# Design review: a nanobody against endoribonuclease YbeY

The starting design was a nanobody (VHH) that sat with its CDR2 loop across strands and an adjoining helix of the bacterial endoribonuclease YbeY.

Target sequence: MDNRCDVAGPLSDPFSSHIEKFVVSCCQEVFGKRCPVAVSIAIVDDDEIQSLNREYRDKDEPTDVLSFEDDLIIEDGTSFVGDIIVSLPYAQRDKGDKPILEYVLFLVAHGLLHLSGLDHKTDEERLQMIEKGEELVRKYAPKI

Starting design: EVQLVESGGGLVQAGGSLRLSCVASGINMGGPGPAWYRQPPGNERDWVATIRVINFILADSVKGRFTVSRDNAKNTLYLQMNSLEPEDTATYYCWDPEIQIWGQGTLVTVSS

Folding the sequences together gives this model.
Amino acid sequence: MDNRCDVAGPLSDPFSSHIEKFVVSCCQEVFGKRCPVAVSIAIVDDDEIQSLNREYRDKDEPTDVLSFEDDLIIEDGTSFVGDIIVSLPYAQRDKGDKPILEYVLFLVAHGLLHLSGLDHKTDEERLQMIEKGEELVRKYAPKI
Amino acid sequence: EVQLVESGGGLVQAGGSLRLSCVASGINMGGPGPAWYRQPPGNERDWVATIRVINFILADSVKGRFTVSRDNAKNTLYLQMNSLEPEDTATYYCWDPEIQIWGQGTLVTVSS
Repeated sequence: MDNRCDVAGPLSDPFSSHIEKFVVSCCQEVFGKRCPVAVSIAIVDDDEIQSLNREYRDKDEPTDVLSFEDDLIIEDGTSFVGDIIVSLPYAQRDKGDKPILEYVLFLVAHGLLHLSGLDHKTDEERLQMIEKGEELVRKYAPKI
Repeated sequence: EVQLVESGGGLVQAGGSLRLSCVASGINMGGPGPAWYRQPPGNERDWVATIRVINFILADSVKGRFTVSRDNAKNTLYLQMNSLEPEDTATYYCWDPEIQIWGQGTLVTVSS
């Protein structure tokens, strides 16, 4: 299985290998027959994610995570499914008692579910996505 | 008229560097998705790199050696190629996904 994940951004250094392992491990469950897939992850600050939120979502405020879907065939038949952008400072404020890496992985899982075609327009759908994201973290988060 | 024009190609020795440019006119290349492709002599066109909202993604064969950037004020996409090898010899094209057009290409020849 040749799923791939590219992690970048100014705040990615302490997390990048953990995020890469997590995402690659999630791909078969999340994307199924669409595999092999490629995903781009960026870990950024509030200013950068606010700029993206303003430019692409018409909301001039920071947020915890944004996803940008794509369906581009890159090399060897691999489908590039999109980008997930996480604000580390936002995650730090929002994580409560969870370790920061665990919470970042949860936000990444949420982004993966969006890239797979899920949405949460209702409260029931939102709860289902939260539960699925938490399950993915329990199953696939690498040990520290 | 909508055009993408690549430049910066040439002859370079293995281990060298080149920077390619793709200047767009008639369209705005400010969004995610513009890409670099290359066509080695006698072969099909291969994907090299795509610029995204924050980052870029690269073909495995060029990771660590190539980077992509953009100057929105100049409506220009760049490909920085370092540590060039003879297998990088190709005509390099830029591509825009929104209007699905190609540039004319710029030839890069890497000699050993």

Residues are numbered sequentially along each chain, not by an antibody scheme. All structures and binding outcomes here were computed, and none was checked by experiment.

In CDR2, Arg52 formed salt bridges with target Asp70 and Asp83. Binder Val53 and Ile54 covered a largely hydrophobic patch including target Ala42, Leu52, Tyr56, Phe68 and Ile85, while Thr50 met target Leu72 and Ile57 met target Phe80. Pro32 in CDR1 leaned on target Tyr56. From the framework, Trp47 lay against target Ile74 and Glu75, and Asp60 and Lys63 paired with target Arg4 and Asp6, respectively.

Each mutant was made from, and compared with, the best design so far, called the template.

## 1. Gly30→Asn/Leu58→Ile

With Gly30→Asn/Leu58→Ile in place, the target was predicted to be engaged better than by the starting design. Binder position 30 still only grazed target Tyr56, and position 58 kept its backbone hydrogen bond to target Arg4. Binder Lys63 no longer sat near that arginine, which may have eased charge repulsion, but neither mutation could be credited alone. This mutant became the template.

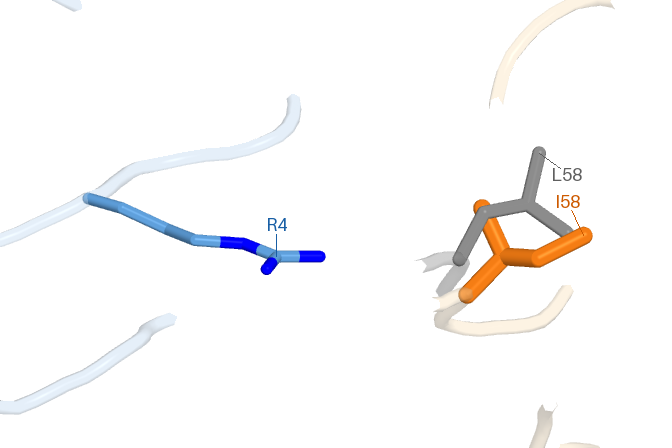
Leu58→Ile beside target Arg4, with the old side chain gray, the new one orange and target residues blue. These views use one predicted model apiece and draw its polar contacts as dashes; only those that persist from model to model count as bonds in the text.

## 2. Ile57→Tyr

Had Ile57→Tyr been adopted, the predicted hold on the target would have been far weaker. The isoleucine had rested on target Phe80, whereas the mutant could not be placed reliably. The larger ring may not have fitted this arrangement of CDR2, and the template was kept.

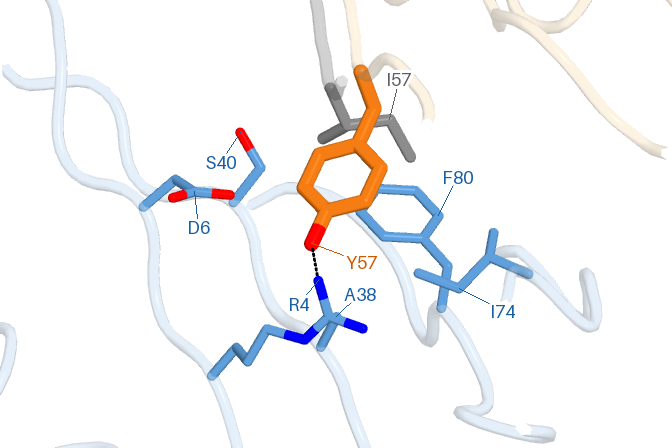
Ile57→Tyr with target Arg4, Asp6, Ile74 and Phe80.

## 3. Val53→Thr/Ile58→Leu

In the computational screen, Val53→Thr/Ile58→Leu was predicted to weaken binding. Thr53 retained valine's contacts with target Leu52, Tyr56 and Phe68 but lost Ile85, perhaps because a hydroxyl suited that greasy patch less than a methyl did. The reversion at 58 kept its backbone bond, but binder Lys63 again approached target Arg4. Binder Asn55 gained a hydrogen bond to target Ser40, yet the pair was dropped.

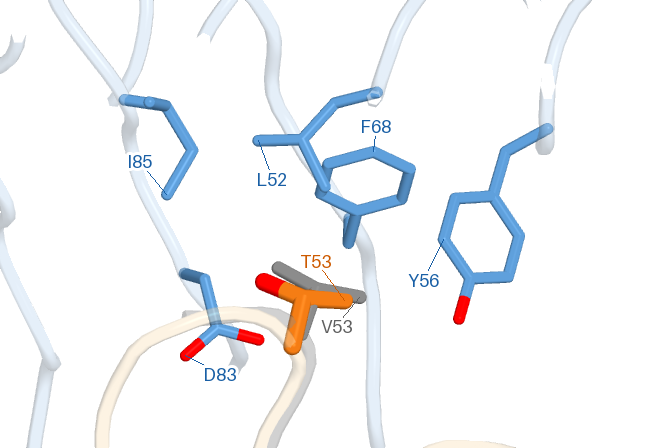
Val53→Thr among target Leu52, Tyr56, Phe68 and Ile85.

## 4. Pro32→Asp/Ile57→Thr

Pro32→Asp/Ile57→Thr in the binder greatly weakened predicted binding. Proline had touched target Tyr56 and isoleucine target Phe80, and no dependable pose emerged without them. Both mutations replaced a nonpolar partner of an aromatic ring with a polar one, so either could have been responsible. Neither was kept.

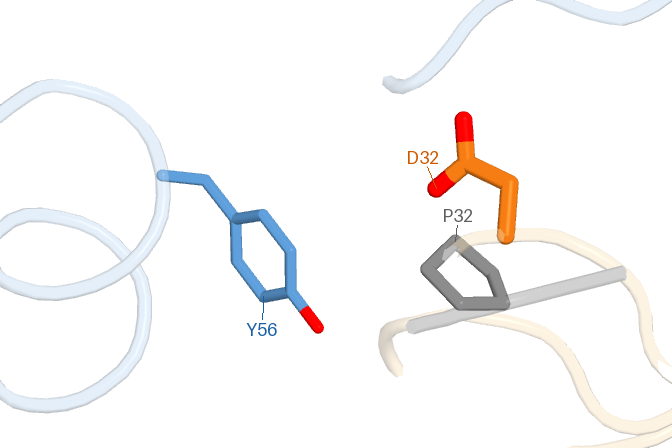
Pro32→Asp near target Tyr56, with the mutant laid onto the earlier design's pose.

## 5. Thr50→Val/Asn55→Leu

Modeling suggested that Thr50→Val/Asn55→Leu sharply loosened binding relative to the template. Thr50 had lain against target Leu72, and Asn55 had brushed target Ala8. The more hydrophobic mutant gave no trustworthy pose from which to explain the loss, and it was discarded.

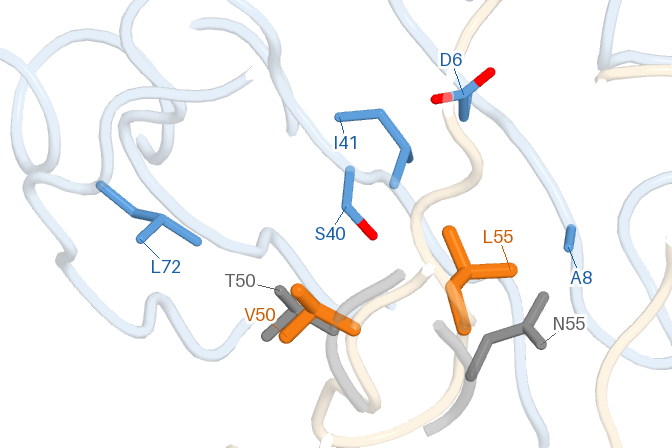
Thr50→Val/Asn55→Leu with target Asp6, Ala8, Ser40 and Leu72.

## 6. Ile54→Val/Ile57→Val

With Ile54→Val/Ile57→Val in place, the modeled target was engaged about as well as by the template. Val54 kept target Ala42 and exchanged target Leu52 for Ile85, while Val57 still reached target Phe80. This pose apparently tolerated trimming both side chains by a carbon, but the template stood.

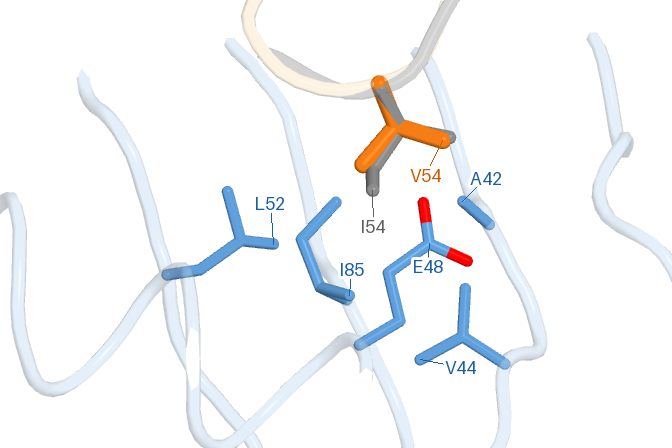
Ile54→Val beside target Ala42, Leu52 and Ile85.

## 7. Arg52→Ser/Ile57→Tyr

Adopting Arg52→Ser/Ile57→Tyr was expected to give a tighter hold on the target. Position 52 gave up its salt bridges to target Asp70 and Asp83, but serine hydrogen-bonded to Asp83 and stayed against target Phe80. Tyr57 also kept Phe80, adding packing with target Ile74 and a hydrogen bond to target Asp6.

The pose shifted. Backbone hydrogen bonds now joined binder Asn30, Gly33 and Val53 to target Tyr56, Asp70 and Asp83, respectively, while binder Pro32, Ile54 and Ile58 let go of target Tyr56, Leu52 and Arg4. Since Tyr57 alone had fared very badly, removing the long arginine probably allowed a seating that accommodated the ring. Ser52 was not tried alone, and the pair entered the template together.

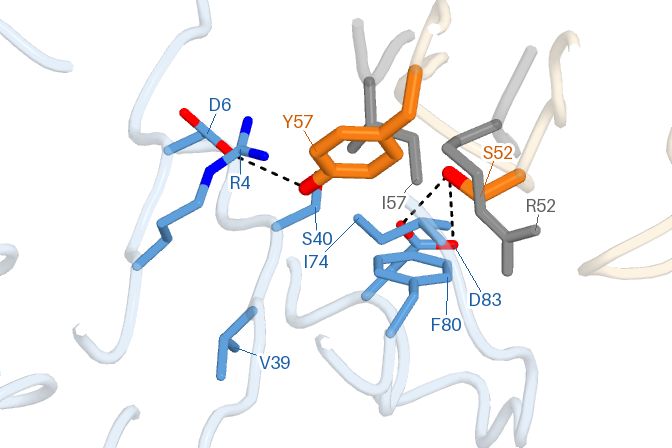
Arg52→Ser/Ile57→Tyr with target Asp6, Ile74, Phe80 and Asp83.

## 8. Ile54→His/Tyr57→Val

The screen predicted that Ile54→His/Tyr57→Val would weaken binding severely. Ile54 had nestled among target Ser40, Ile41, Ala42, Asp83 and Ile85, and Tyr57 had spanned target Asp6, Ile74 and Phe80. The mutant had no reliable placement and was rejected. A polar ring at 54, the missing ring at 57, or both could have been the cause.

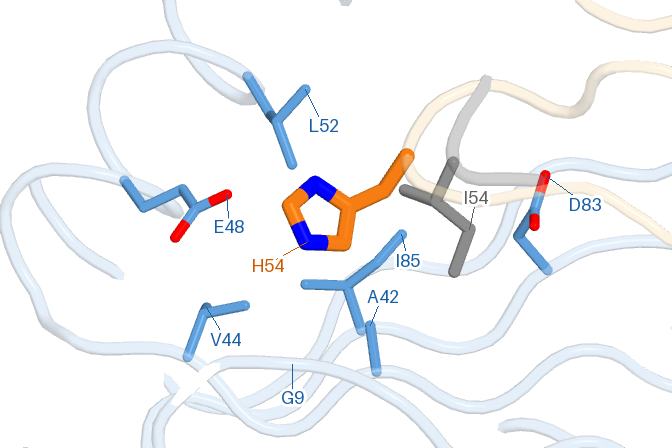
Ile54→His with target Ala42, Leu52, Asp83 and Ile85.

## 9. Asn55→Val/Tyr57→Leu

Asn55→Val/Tyr57→Leu in the binder made computed binding far weaker. Valine could not reproduce asparagine's hydrogen bond to target Ser40 and only skimmed the surface. Leu57 retained target Phe80 but lost Ile74 and Asp6. A new contact between binder Tyr37 and target Leu72 apparently could not compensate, and the template stayed.

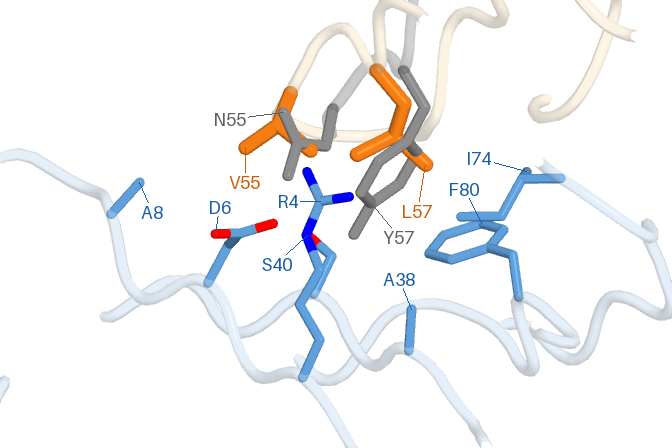
Asn55→Val/Tyr57→Leu with target Asp6, Ser40, Ile74 and Phe80.

## 10. Asn30→Leu/Val53→Tyr

The modeled complex suggested that Asn30→Leu/Val53→Tyr loosened binding. Leu30 lost the backbone bond to target Tyr56. In a shifted pose, Tyr53 left target Tyr56 and Phe68 for a patch including Ala42, Leu52 and Ile85, and hydrogen-bonded to target Glu48. Binder residues 27 to 29 gained helix contacts, but Gly33 and Ser52 lost their bonds to target Asp70 and Asp83. The reseating seemed to cost more than it gained, and the pair was dropped.

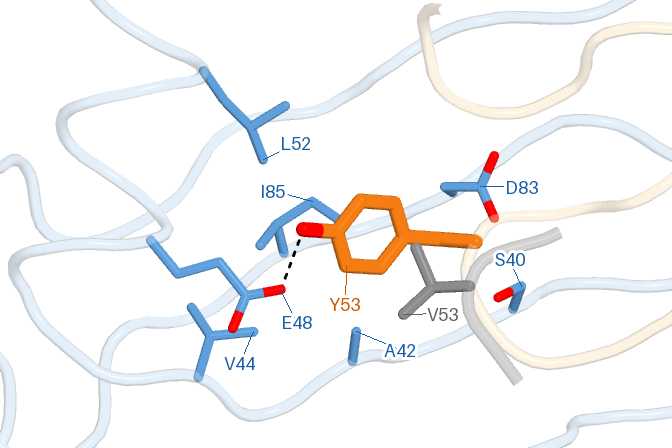
Val53→Tyr with target Ala42, Glu48, Leu52 and Ile85, the old binder laid onto the new pose.

## 11. Ala35→Leu

With Ala35→Leu in place, predicted engagement was worse than the template's. Both side chains met target Leu72, but binder Asn30 and Gly33 lost their backbone bonds to target Tyr56 and Asp70. The extra bulk probably nudged CDR1 out of position, and alanine was retained.

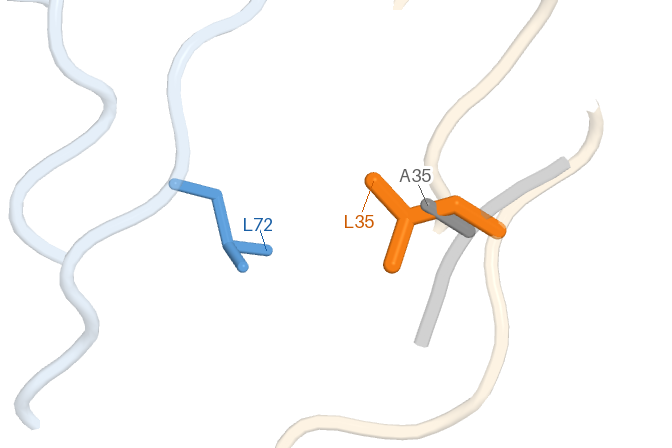
Ala35→Leu beside target Leu72.

## 12. Tyr57→Leu

Had Tyr57→Leu been adopted, the modeled target would have been held more weakly. Leucine kept target Phe80 but lost Ile74 and Asp6, and the bond from binder Gly33 to target Asp70 also disappeared. The loss was milder than in mutant 9, suggesting that Val55 had added its own cost there. Tyrosine stayed.

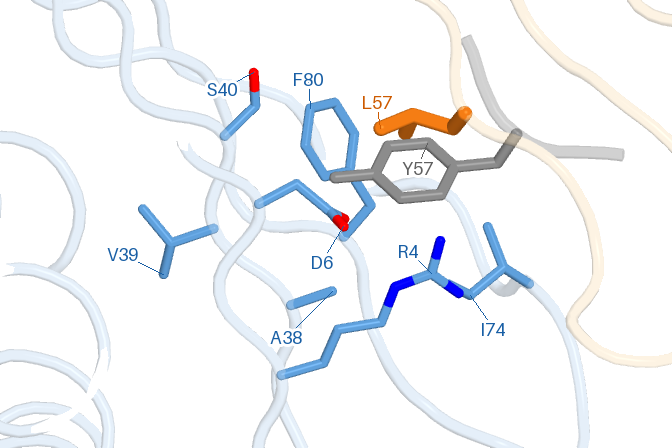
Tyr57→Leu with target Asp6, Ile74 and Phe80.

## 13. Gly31→Ser

In the screen, Gly31→Ser was predicted to strengthen binding. Glycine had scarcely reached target Tyr56, whereas serine settled against it. Binder Arg70 gained a hydrogen bond to the same tyrosine as Asn30 lost its backbone bond there. A small side chain seemed to improve the fit around this helix residue, and the mutant became the template.

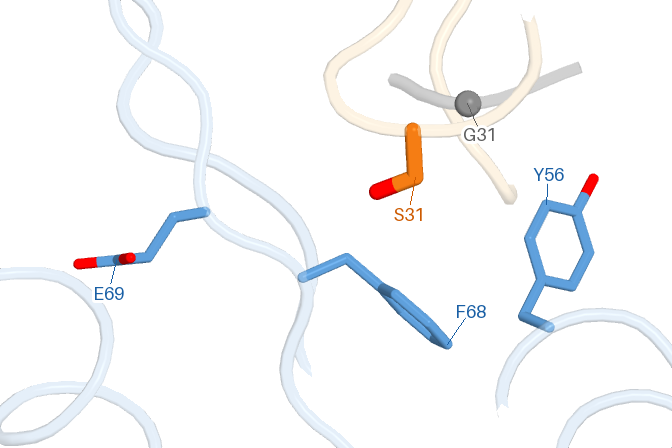
Gly31→Ser with target Tyr56, Phe68 and Glu69.

## 14. Pro32→Ser/Ala59→His

Pro32→Ser/Ala59→His in the binder weakened predicted binding. His59 made fuller contact with target Glu75 than alanine had, but Ser32 only grazed target Asp70, where proline had packed, and binder Ser31 came away from target Tyr56. Proline's rigidity may have supported CDR1, although the mutations were not separated. Neither was carried forward.

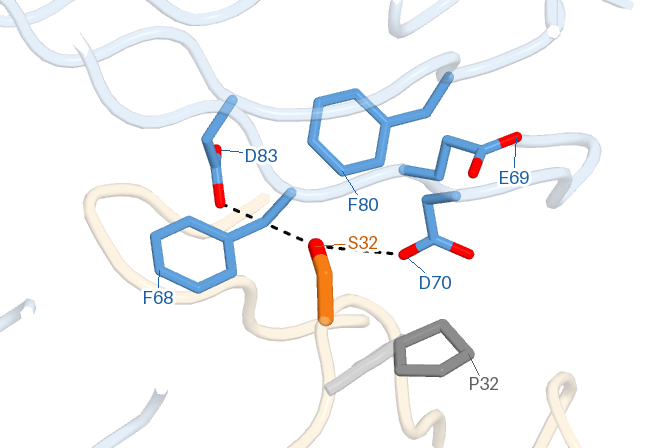
Pro32→Ser near target Phe68, Glu69 and Asp70.

## 15. Asn30→Phe/Ile54→Thr

The modeled complex indicated looser binding for Asn30→Phe/Ile54→Thr. Phe30 left target Tyr56 and found no stable partner. Thr54 added hydrogen bonds to target Ser40 and Asp83 but lost Ile41. Binder Met29 and Pro32 gained helix contacts, while CDR1 lost its hold on target Asp70 and Ser31 left target Tyr56. Either this rearrangement or the cost of burying a hydroxyl might explain the result. The template was kept.

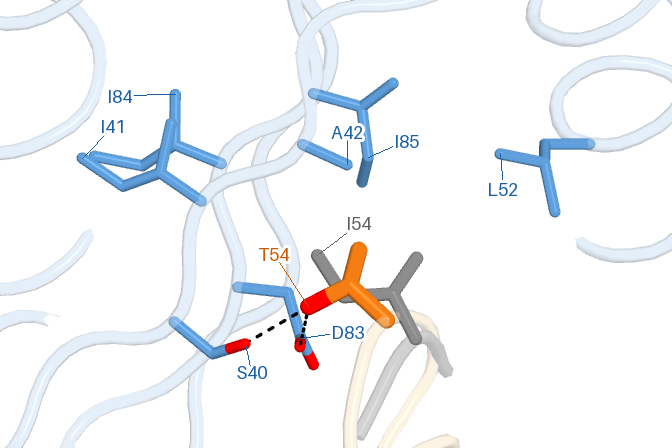
Ile54→Thr among target Ser40, Ile41, Ala42, Asp83 and Ile85.

## 16. Tyr57→Phe

With Tyr57→Phe in place, predicted engagement roughly matched the template's. The ring still lay against target Arg4, Ile74 and Phe80. Its hydrogen bond to target Asp6 vanished, but binder Asn55 formed one instead. The hydroxyl therefore seemed dispensable, though the template kept tyrosine.

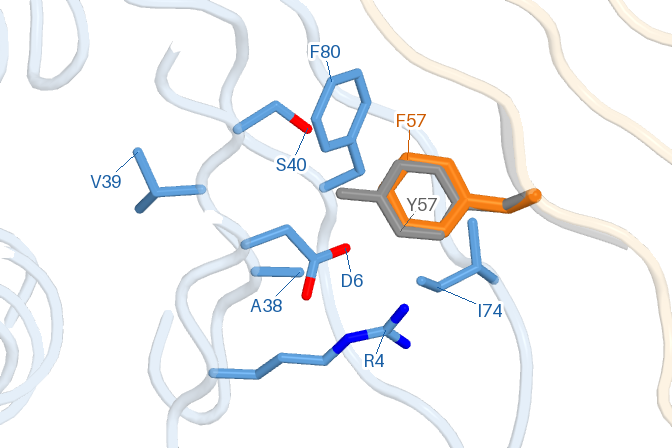
Tyr57→Phe with target Arg4, Asp6, Ile74 and Phe80.

## 17. Asn30→Lys/Asn55→Thr

Had Asn30→Lys/Asn55→Thr been adopted, the predicted hold would have been about equally tight. Lys30 stayed against target Tyr56 and added a salt bridge to target Glu55 and a hydrogen bond to its backbone. Thr55 still touched target Ser40 but no longer hydrogen-bonded to it. Gain and loss may have canceled, and the template was unchanged.

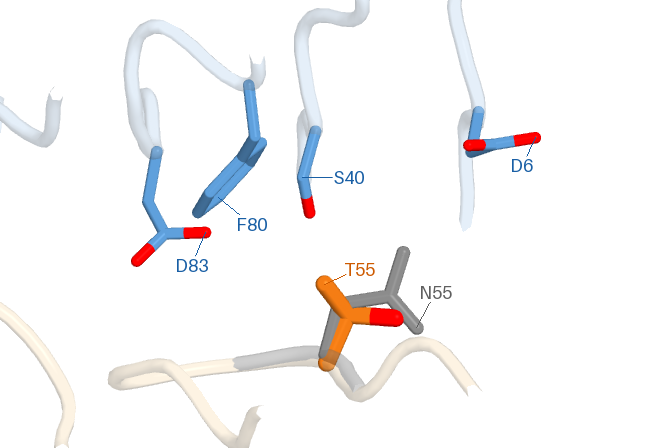
Asn55→Thr with target Asp6, Ser40, Phe80 and Asp83.

## 18. Tyr57→Val

In the screen, Tyr57→Val was predicted to weaken binding greatly. Valine reached only target Phe80, losing Arg4, Asp6 and Ile74. Binder residues 30 to 32 also lost their packing on target Tyr56 and Asp70, although Ile58 regained its backbone bond to target Arg4. Valine had been tolerated in mutant 6, so the need for a ring seemed specific to the arrangement with Ser52. The mutation was rejected.

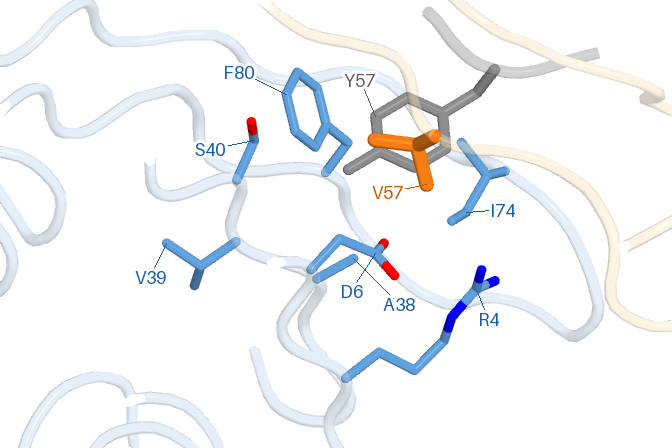
Tyr57→Val with target Arg4, Asp6, Ile74 and Phe80.

## The final design and what the target wants

Mutant 13 was the best overall, carrying Gly30→Asn/Gly31→Ser/Arg52→Ser/Ile57→Tyr/Leu58→Ile. Its interface was confidently modeled, and its predicted binding was far better than the starting design's.

Final design: EVQLVESGGGLVQAGGSLRLSCVASGINMNSPGPAWYRQPPGNERDWVATISVINFYIADSVKGRFTVSRDNAKNTLYLQMNSLEPEDTATYYCWDPEIQIWGQGTLVTVSS

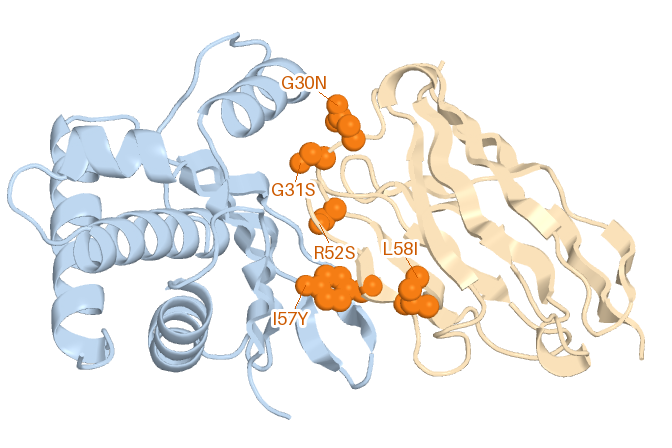
The final complex, with the target pale blue, the binder pale orange and side chains that differ from the start as orange spheres.

The predictions favored an interface carried by CDR2, with a small serine at binder position 52 bonding to target Asp83 and an aromatic ring at 57, tyrosine or phenylalanine, covering target Arg4, Ile74 and Phe80. Between them, compact hydrophobic residues at 53 and 54 and a small polar residue at 55, facing target Ser40, fared best, although that evidence came from double mutants.

In CDR1, the favored arrangement put Ser31 against target Tyr56 and Pro32 and Gly33 against target Asp70, with a small residue at 35. Position 30 accommodated asparagine or lysine. Binder Trp47, Thr50 and Asp60 lay along the target strand from Leu72 to Glu75, and binder Arg70 and Asn72 bonded to the helix, but none was tested alone.

The predictions argued against Tyr57 alongside Arg52, leucine or valine at 57 alongside Ser52, and extra bulk at 35. Double mutants with large hydrophobic residues at 30 or aliphatic ones at 55 also did poorly. Above all, new contacts did not improve predicted binding in any mutant that lost the backbone bond from binder Gly33 to target Asp70.